Edits to a nanobody designed against a ribonuclease P protein component

The target was the ribonuclease P protein component from Tsuneonella.

Target sequence: MTVQTIRKRADFLAANRGVRVARPGFILLAHPNGGRGKRFGITVTKRVGNAVVRNRMKRRFRELLRDALPSEGLADHDHVLIGRDGGIERDFSALREELGVALARAAKGQGDPPRRRARNR

Starting nanobody, numbered sequentially along the chain: QVQLQESGGGLVQAGGSLRLSCAASGRTDDILATGWFRQAPGKEREFVAAIFEVFDEIKYVDSVKGRFTISRDNSKNTVYLEMNSLKPEDTAVYYCGASDRLLGDMSREKEYKYWGQGTQVTVSS

The two are predicted to dock like this:
Amino acid sequence: MTVQTIRKRADFLAANRGVRVARPGFILLAHPNGGRGKRFGITVTKRVGNAVVRNRMKRRFRELLRDALPSEGLADHDHVLIGRDGGIERDFSALREELGVALARAAKGQGDPPRRRARNR
Amino acid sequence: QVQLQESGGGLVQAGGSLRLSCAASGRTDDILATGWFRQAPGKEREFVAAIFEVFDEIKYVDSVKGRFTISRDNSKNTVYLEMNSLKPEDTAVYYCGASDRLLGDMSREKEYKYWGQGTQVTVSS
């Protein structure tokens, strides 16, 4: 089963409407995509490092997603990983286990608590 | 939890300059965007400038373009607003906000989850 990549910025942004599960190395956003199959996207915060460091993290996360999503991905969802500091030196098998837990939680709708909106002063 | 602390406000004459700082502490790796907003007496809080942690994107409100510059120093977890050619109309309490989500519109204050206490900028004529 082939897992496709998310190519449009608008689809990355739409994933914010989905389930959010934060881990030390990444944030998972999982969002229904209207029947377009399992897809993934990766972005990395500037805080992680220079381009070399960020590209290495993207490559590692791509491998994680291609390994996990065929069996553990949510059908007809976009899965966005946002890489962050805690993932730079994190062991690959630890990341893989954490991704599995995050996907299971997303499948149950058990993401992080709803975002608190800022209120006017 | 993320805490934000603004600094650098004060009284300055028209044409002068100030540099505001927004220092973040706590779980700063949750931050995906930082924005500056301002509120003059009797007015709604309005967008000034924002910077994404991803997508290499910066946005300014038109009235400050060419005069204000937003920047980030990741080693200090601090976002700056350099304000040049200040006008009396820039007088306001300046707030920094941070978001833990990818923002479609950085100018919408309701998209920012964390807020500082604000710093007063007063521009005298």

All structures and binding effects described here were computed, and none was measured.

1. With phenylalanine in place of Leu102 in CDR3, computed binding went up greatly. The starting nanobody had no reliably predicted placement, whereas in this mutant the new ring lay against the target's Phe12, Leu13, Asn16, Leu29, Thr43, Val80 and Ile82, and its backbone formed a hydrogen bond with Asn16. The ring probably anchored the loop in this largely hydrophobic pocket between helix and strands. The mutant became the parent.

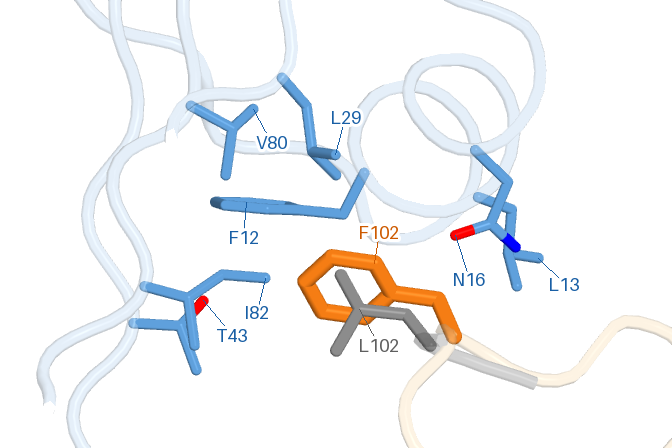
Phenylalanine (orange) in place of Leu102 (gray), with target residues in blue, including Phe12, Leu13, Leu29 and Ile82. Here and below, any dashes link polar atoms that lie close in one sampled model; the text counts only contacts that most of the models share.

2. Glutamine in place of Asp56 (CDR2), tryptophan in place of Phe102 and leucine in place of Lys113 (CDR3) were together predicted to be strongly deleterious. Residue 56 traded its salt bridge to the target's Lys46 for a hydrogen bond, and residue 113 shifted from target Arg115 to Arg117. The tryptophan reached Arg9 and hydrogen-bonded to Thr43 but lost Leu29, Val80 and Ile82, suggesting a poorer fit in the pocket. The effects could not be separated, and the parent was kept.

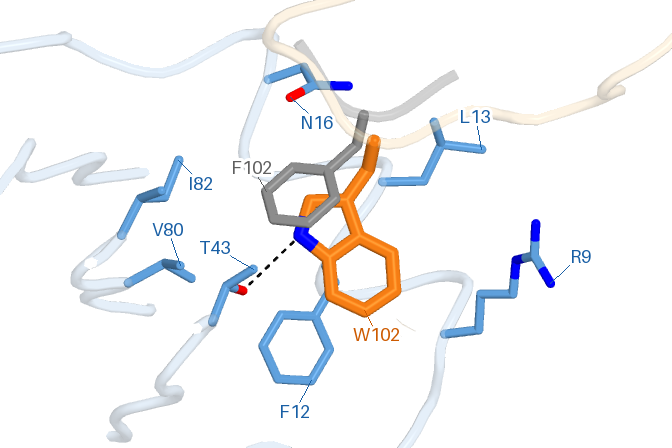
Tryptophan in place of Phe102, with target residues including Arg9, Phe12, Thr43 and Ile82.

3. The modelled interaction became much weaker with serine in place of Asp30 (CDR1) and methionine in place of Phe55 (CDR2). Serine gave up a salt bridge to the target's Arg84 and only grazed Ile27. Methionine still met target Arg9 and Phe12, while the binder's Phe102 lost contact with Ile82. Losing either the charge pair or the aromatic ring could have been responsible. Neither edit was retained.

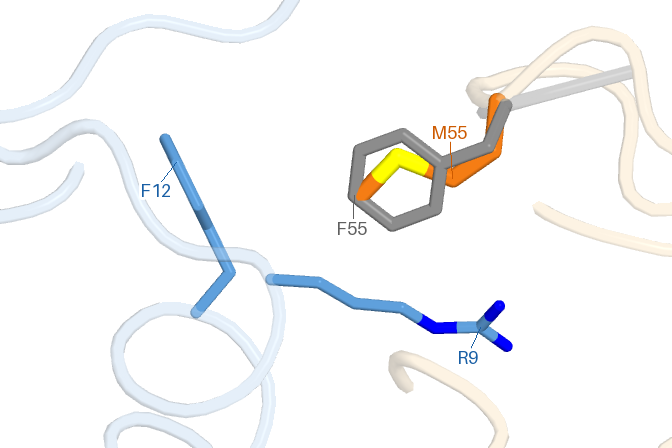
Methionine in place of Phe55, with target Arg9 and Phe12.

4. Glutamate in place of Leu103 in CDR3 was computed to be highly unfavorable. The leucine had only brushed the target's Arg9, Leu13 and Asn16, yet the mutant could no longer be placed with confidence. Such light contacts did not explain the loss, although a charge immediately beside Phe102 may have unsettled the anchoring loop. Leucine stayed in the parent.

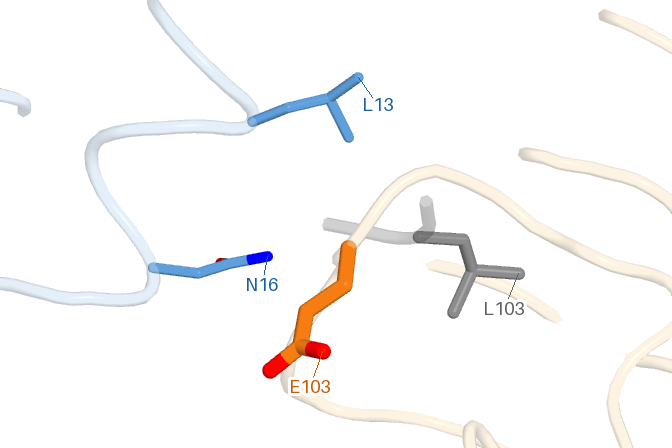
Glutamate in place of Leu103, overlaid on the parent's pose, with target Leu13 and Asn16.

5. Tryptophan in place of Glu57 in CDR2 sent computed binding sharply down. Glutamate had formed a salt bridge with the target's Arg9, whereas tryptophan merely rested against it. This helical arginine appeared to need an opposite charge here more than added surface, and the edit was dropped.

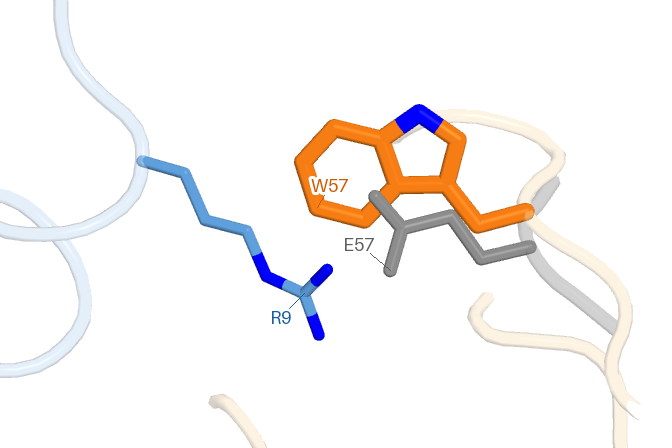
Tryptophan in place of Glu57, with target Arg9.

6. Valine in place of Leu103, glutamate in place of Gly104 and leucine in place of Glu109, all in CDR3, were jointly predicted to be beneficial. Where glycine had skimmed the target's Leu13, Glu104 formed a salt bridge with Arg17. Val103 touched Leu13 lightly, and residue 109 had no persistent contact before or after. Elsewhere, the binder's Phe52 gained contact with Leu13, while its Asp100 lost a salt bridge to Arg20 and its Arg101 a hydrogen bond to Asn16. The new charge pair may have helped, but no edit was isolated. All three passed into the new parent.

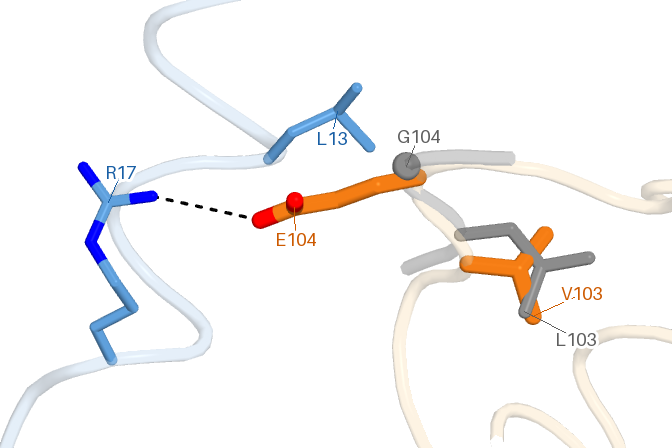
Valine in place of Leu103 and glutamate in place of Gly104, with target Leu13 and Arg17.

7. The modelled interaction grew stronger with aspartate in place of both Phe52 and Glu53 in CDR2. Residue 52 gave up its contact with the target's Leu13, while the shorter acid at 53 kept the salt bridge to Arg47 and now lay against Thr45. The binder's Arg101 regained its hydrogen bond to the Asn16 backbone, and Glu104 settled on Leu13, although the salt bridges from Glu104 to Arg17 and from Asp56 to Lys46 disappeared. Extra negative charge plausibly suited this basic target, but the mixed changes gave no single explanation. This mutant became the parent.

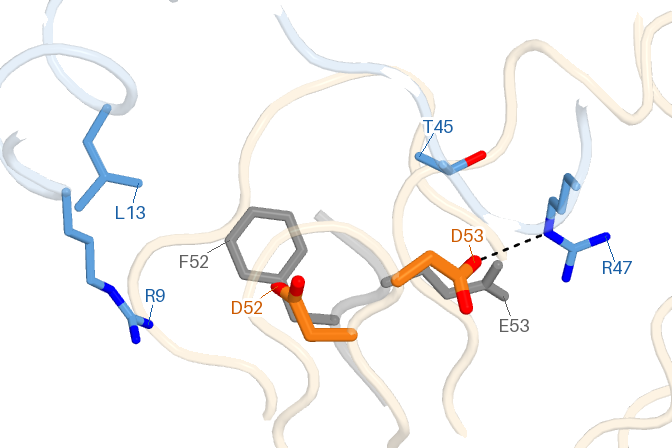
Aspartate in place of Phe52 and Glu53, with target Arg9, Leu13, Thr45 and Arg47.

8. Isoleucine in place of Leu32 in CDR1 was computed to be unfavorable. Leucine had packed against the target's Ile82, a strand residue also met by the binder's Phe102, but isoleucine made only glancing contact with it and Thr45. Branching nearer the backbone probably loosened the fit, so shape seemed to matter as well as hydrophobicity. Leucine was kept.

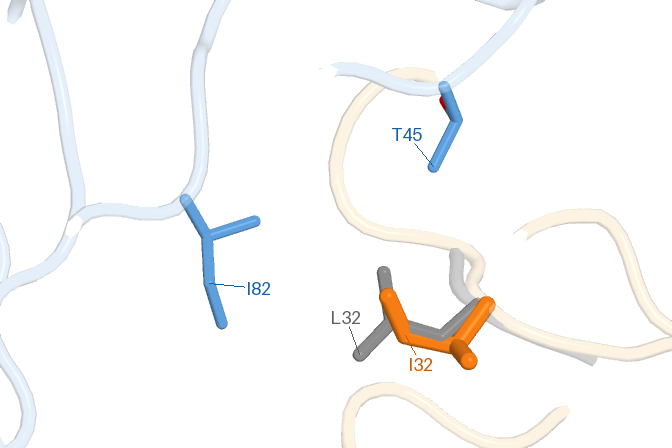
Isoleucine in place of Leu32, with target Thr45 and Ile82.

9. Computed binding fell steeply with leucine in place of Phe55 and serine in place of Glu104. The new residues still met the target's Arg9 and Leu13, respectively, and the binder's Asp56 recovered its salt bridge to Lys46, so the contacts did not account for the decline. An aromatic ring may stack better on arginine, consistent with mutant 3, but the lost negative charge could also have mattered. Both edits were discarded.

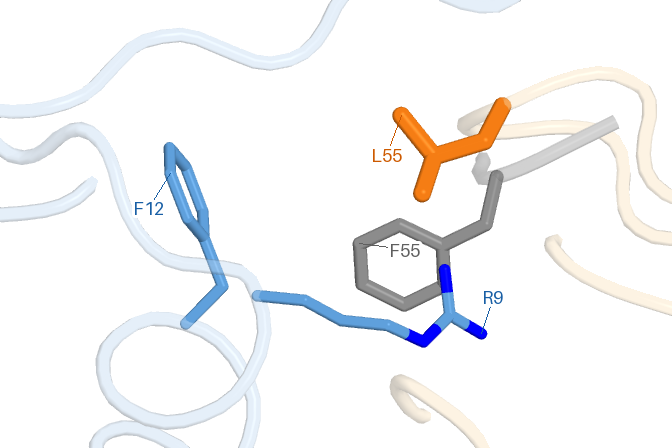
Leucine in place of Phe55, with target Arg9 and Phe12.

10. Leucine in place of Phe102, combined with aspartate in place of Lys113, was predicted to be deleterious. Aspartate turned a like-charge approach to the target's Arg115 into a salt bridge. Leucine, however, kept only the helical side of the pocket (Phe12, Leu13 and Asn16) and lost the strand residues Leu29, Thr43, Val80 and Ile82. The binder's Arg101 also left Asn16. An underfilled pocket probably outweighed the new charge pair, and the parent stood.

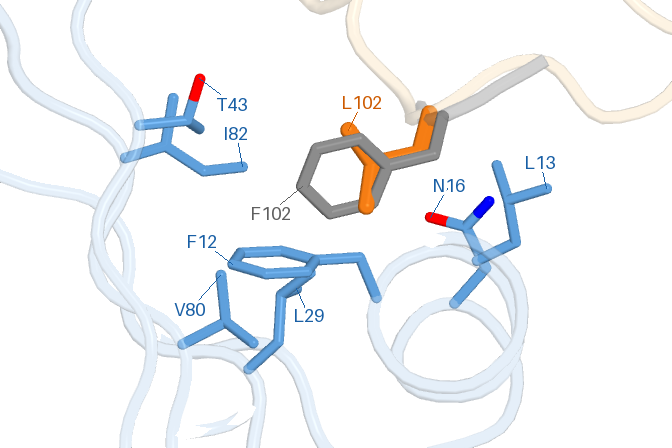
Leucine in place of Phe102, with target residues including Phe12, Leu13, Leu29 and Val80.

11. Arginine in place of Tyr114 in CDR3 left computed binding essentially unchanged. Tyrosine had scarcely touched the target's Arg115, and the arginine brought a like charge near it at no evident cost. This contact with a loop near the target's C-terminus seemed peripheral, and the edit was not adopted.

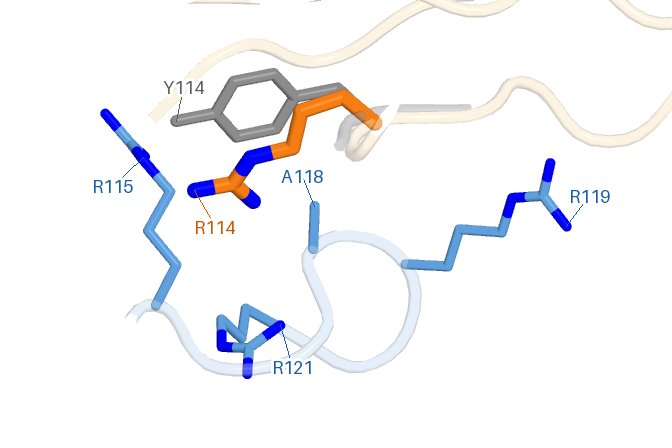
Arginine in place of Tyr114, with target Arg115, Ala118, Arg119 and Arg121.

12. Glutamine in place of Thr28 and tyrosine in place of Ile31, both in CDR1, made the modelled interaction far weaker. Residue 28 went from a faint contact with the target's Arg47 to a backbone hydrogen bond, and tyrosine lay against Arg47 as isoleucine had. These contacts did not explain the result, though the larger side chains may have crowded the loop. Neither was carried forward.

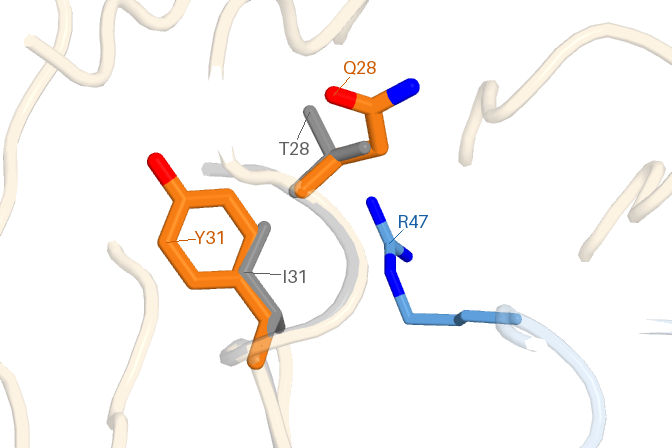
Glutamine in place of Thr28 and tyrosine in place of Ile31, with target Arg47.

13. Tryptophan in place of Arg27 (CDR1) and tyrosine in place of Asp53 were computed to be very unfavorable as a pair. Tryptophan removed a like charge near the target's Arg84 but made no lasting contact itself. Tyrosine stayed against Thr45, yet Arg47 lost both its salt bridge to residue 53 and its hydrogen bond to the binder's Thr34. Losing these partners for Arg47 was the likelier cause, despite new salt bridges from the binder's Asp29 to Arg84 and Asp56 to Lys46. The parent was retained.

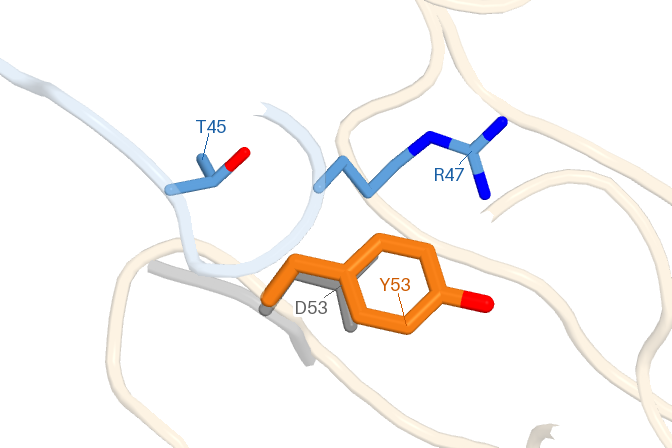
Tyrosine in place of Asp53, with target Thr45 and Arg47.

14. Tryptophan in place of Phe102, this time alone, was predicted to be severely deleterious. It kept the backbone hydrogen bond to the target's Asn16 and much of the packing, but lost Leu29 and Ile82, while the binder's Arg101 and Glu104 lost packing against Asn16 and Leu13, respectively. As mutant 2 had suggested, the larger ring seemed unable to seat fully in the pocket. Phenylalanine was kept.

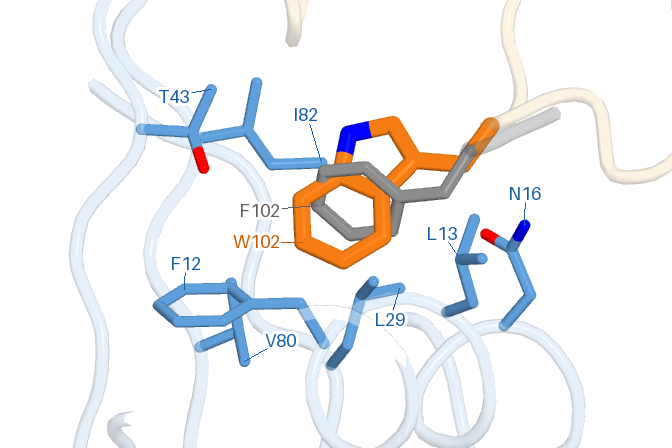
Tryptophan in place of Phe102, with target residues including Phe12, Leu29, Val80 and Ile82.

15. Arginine in place of Lys113 was predicted to be neutral. Both side chains lay against the target's Arg115 and held a positive charge close to it, so the chemistry hardly changed. Lysine remained in the parent.

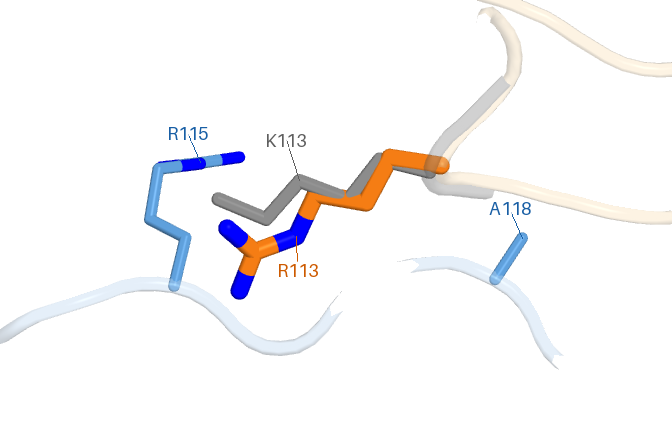
Arginine in place of Lys113, with target Arg115 and Ala118.

The best design overall was mutant 7, which carried the edits of mutants 1 and 6 as well as its own. It had a confidently modelled interface and far better predicted binding than the start.

Final nanobody: QVQLQESGGGLVQAGGSLRLSCAASGRTDDILATGWFRQAPGKEREFVAAIDDVFDEIKYVDSVKGRFTISRDNSKNTVYLEMNSLKPEDTAVYYCGASDRFVEDMSRLKEYKYWGQGTQVTVSS

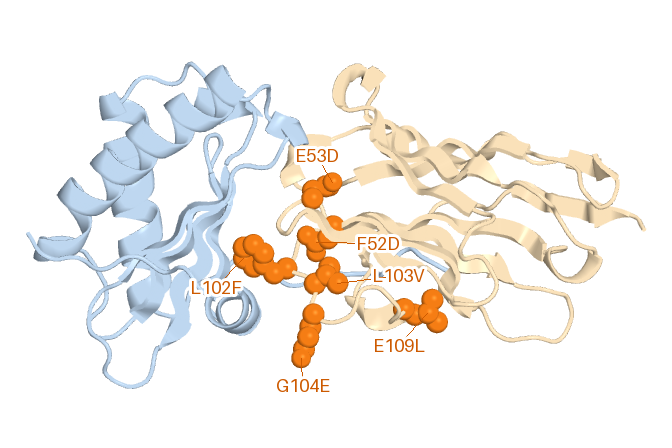
The final complex, with the target in pale blue, the binder in pale orange and side chains that differ from the start as orange spheres.

The predictions favored, above all, phenylalanine at binder position 102, filling the pocket between the target's Phe12 and Leu13 and its strand residues Leu29, Val80 and Ile82. Leucine appeared too small there and tryptophan too large. Beside this anchor, they favored leucine over isoleucine at 32, against target Ile82, and a nonpolar residue over glutamate at 103.

Around the pocket, the predictions favored acids facing the target's arginines, most clearly Glu57 opposite Arg9. Combined edits gave less direct support for the binder's Asp53 at Arg47, Asp30 at Arg84 and Phe55 against Arg9, and its Asp100 paired with Arg20 in the final model. Conversely, they argued against exchanging the acids at 30, 53 and 57 for uncharged residues, or enlarging residues 28 and 31 together. Arginine at 113 or 114 made little computed difference, and new salt bridges elsewhere did not rescue mutants in which the anchor or its surroundings had been disturbed.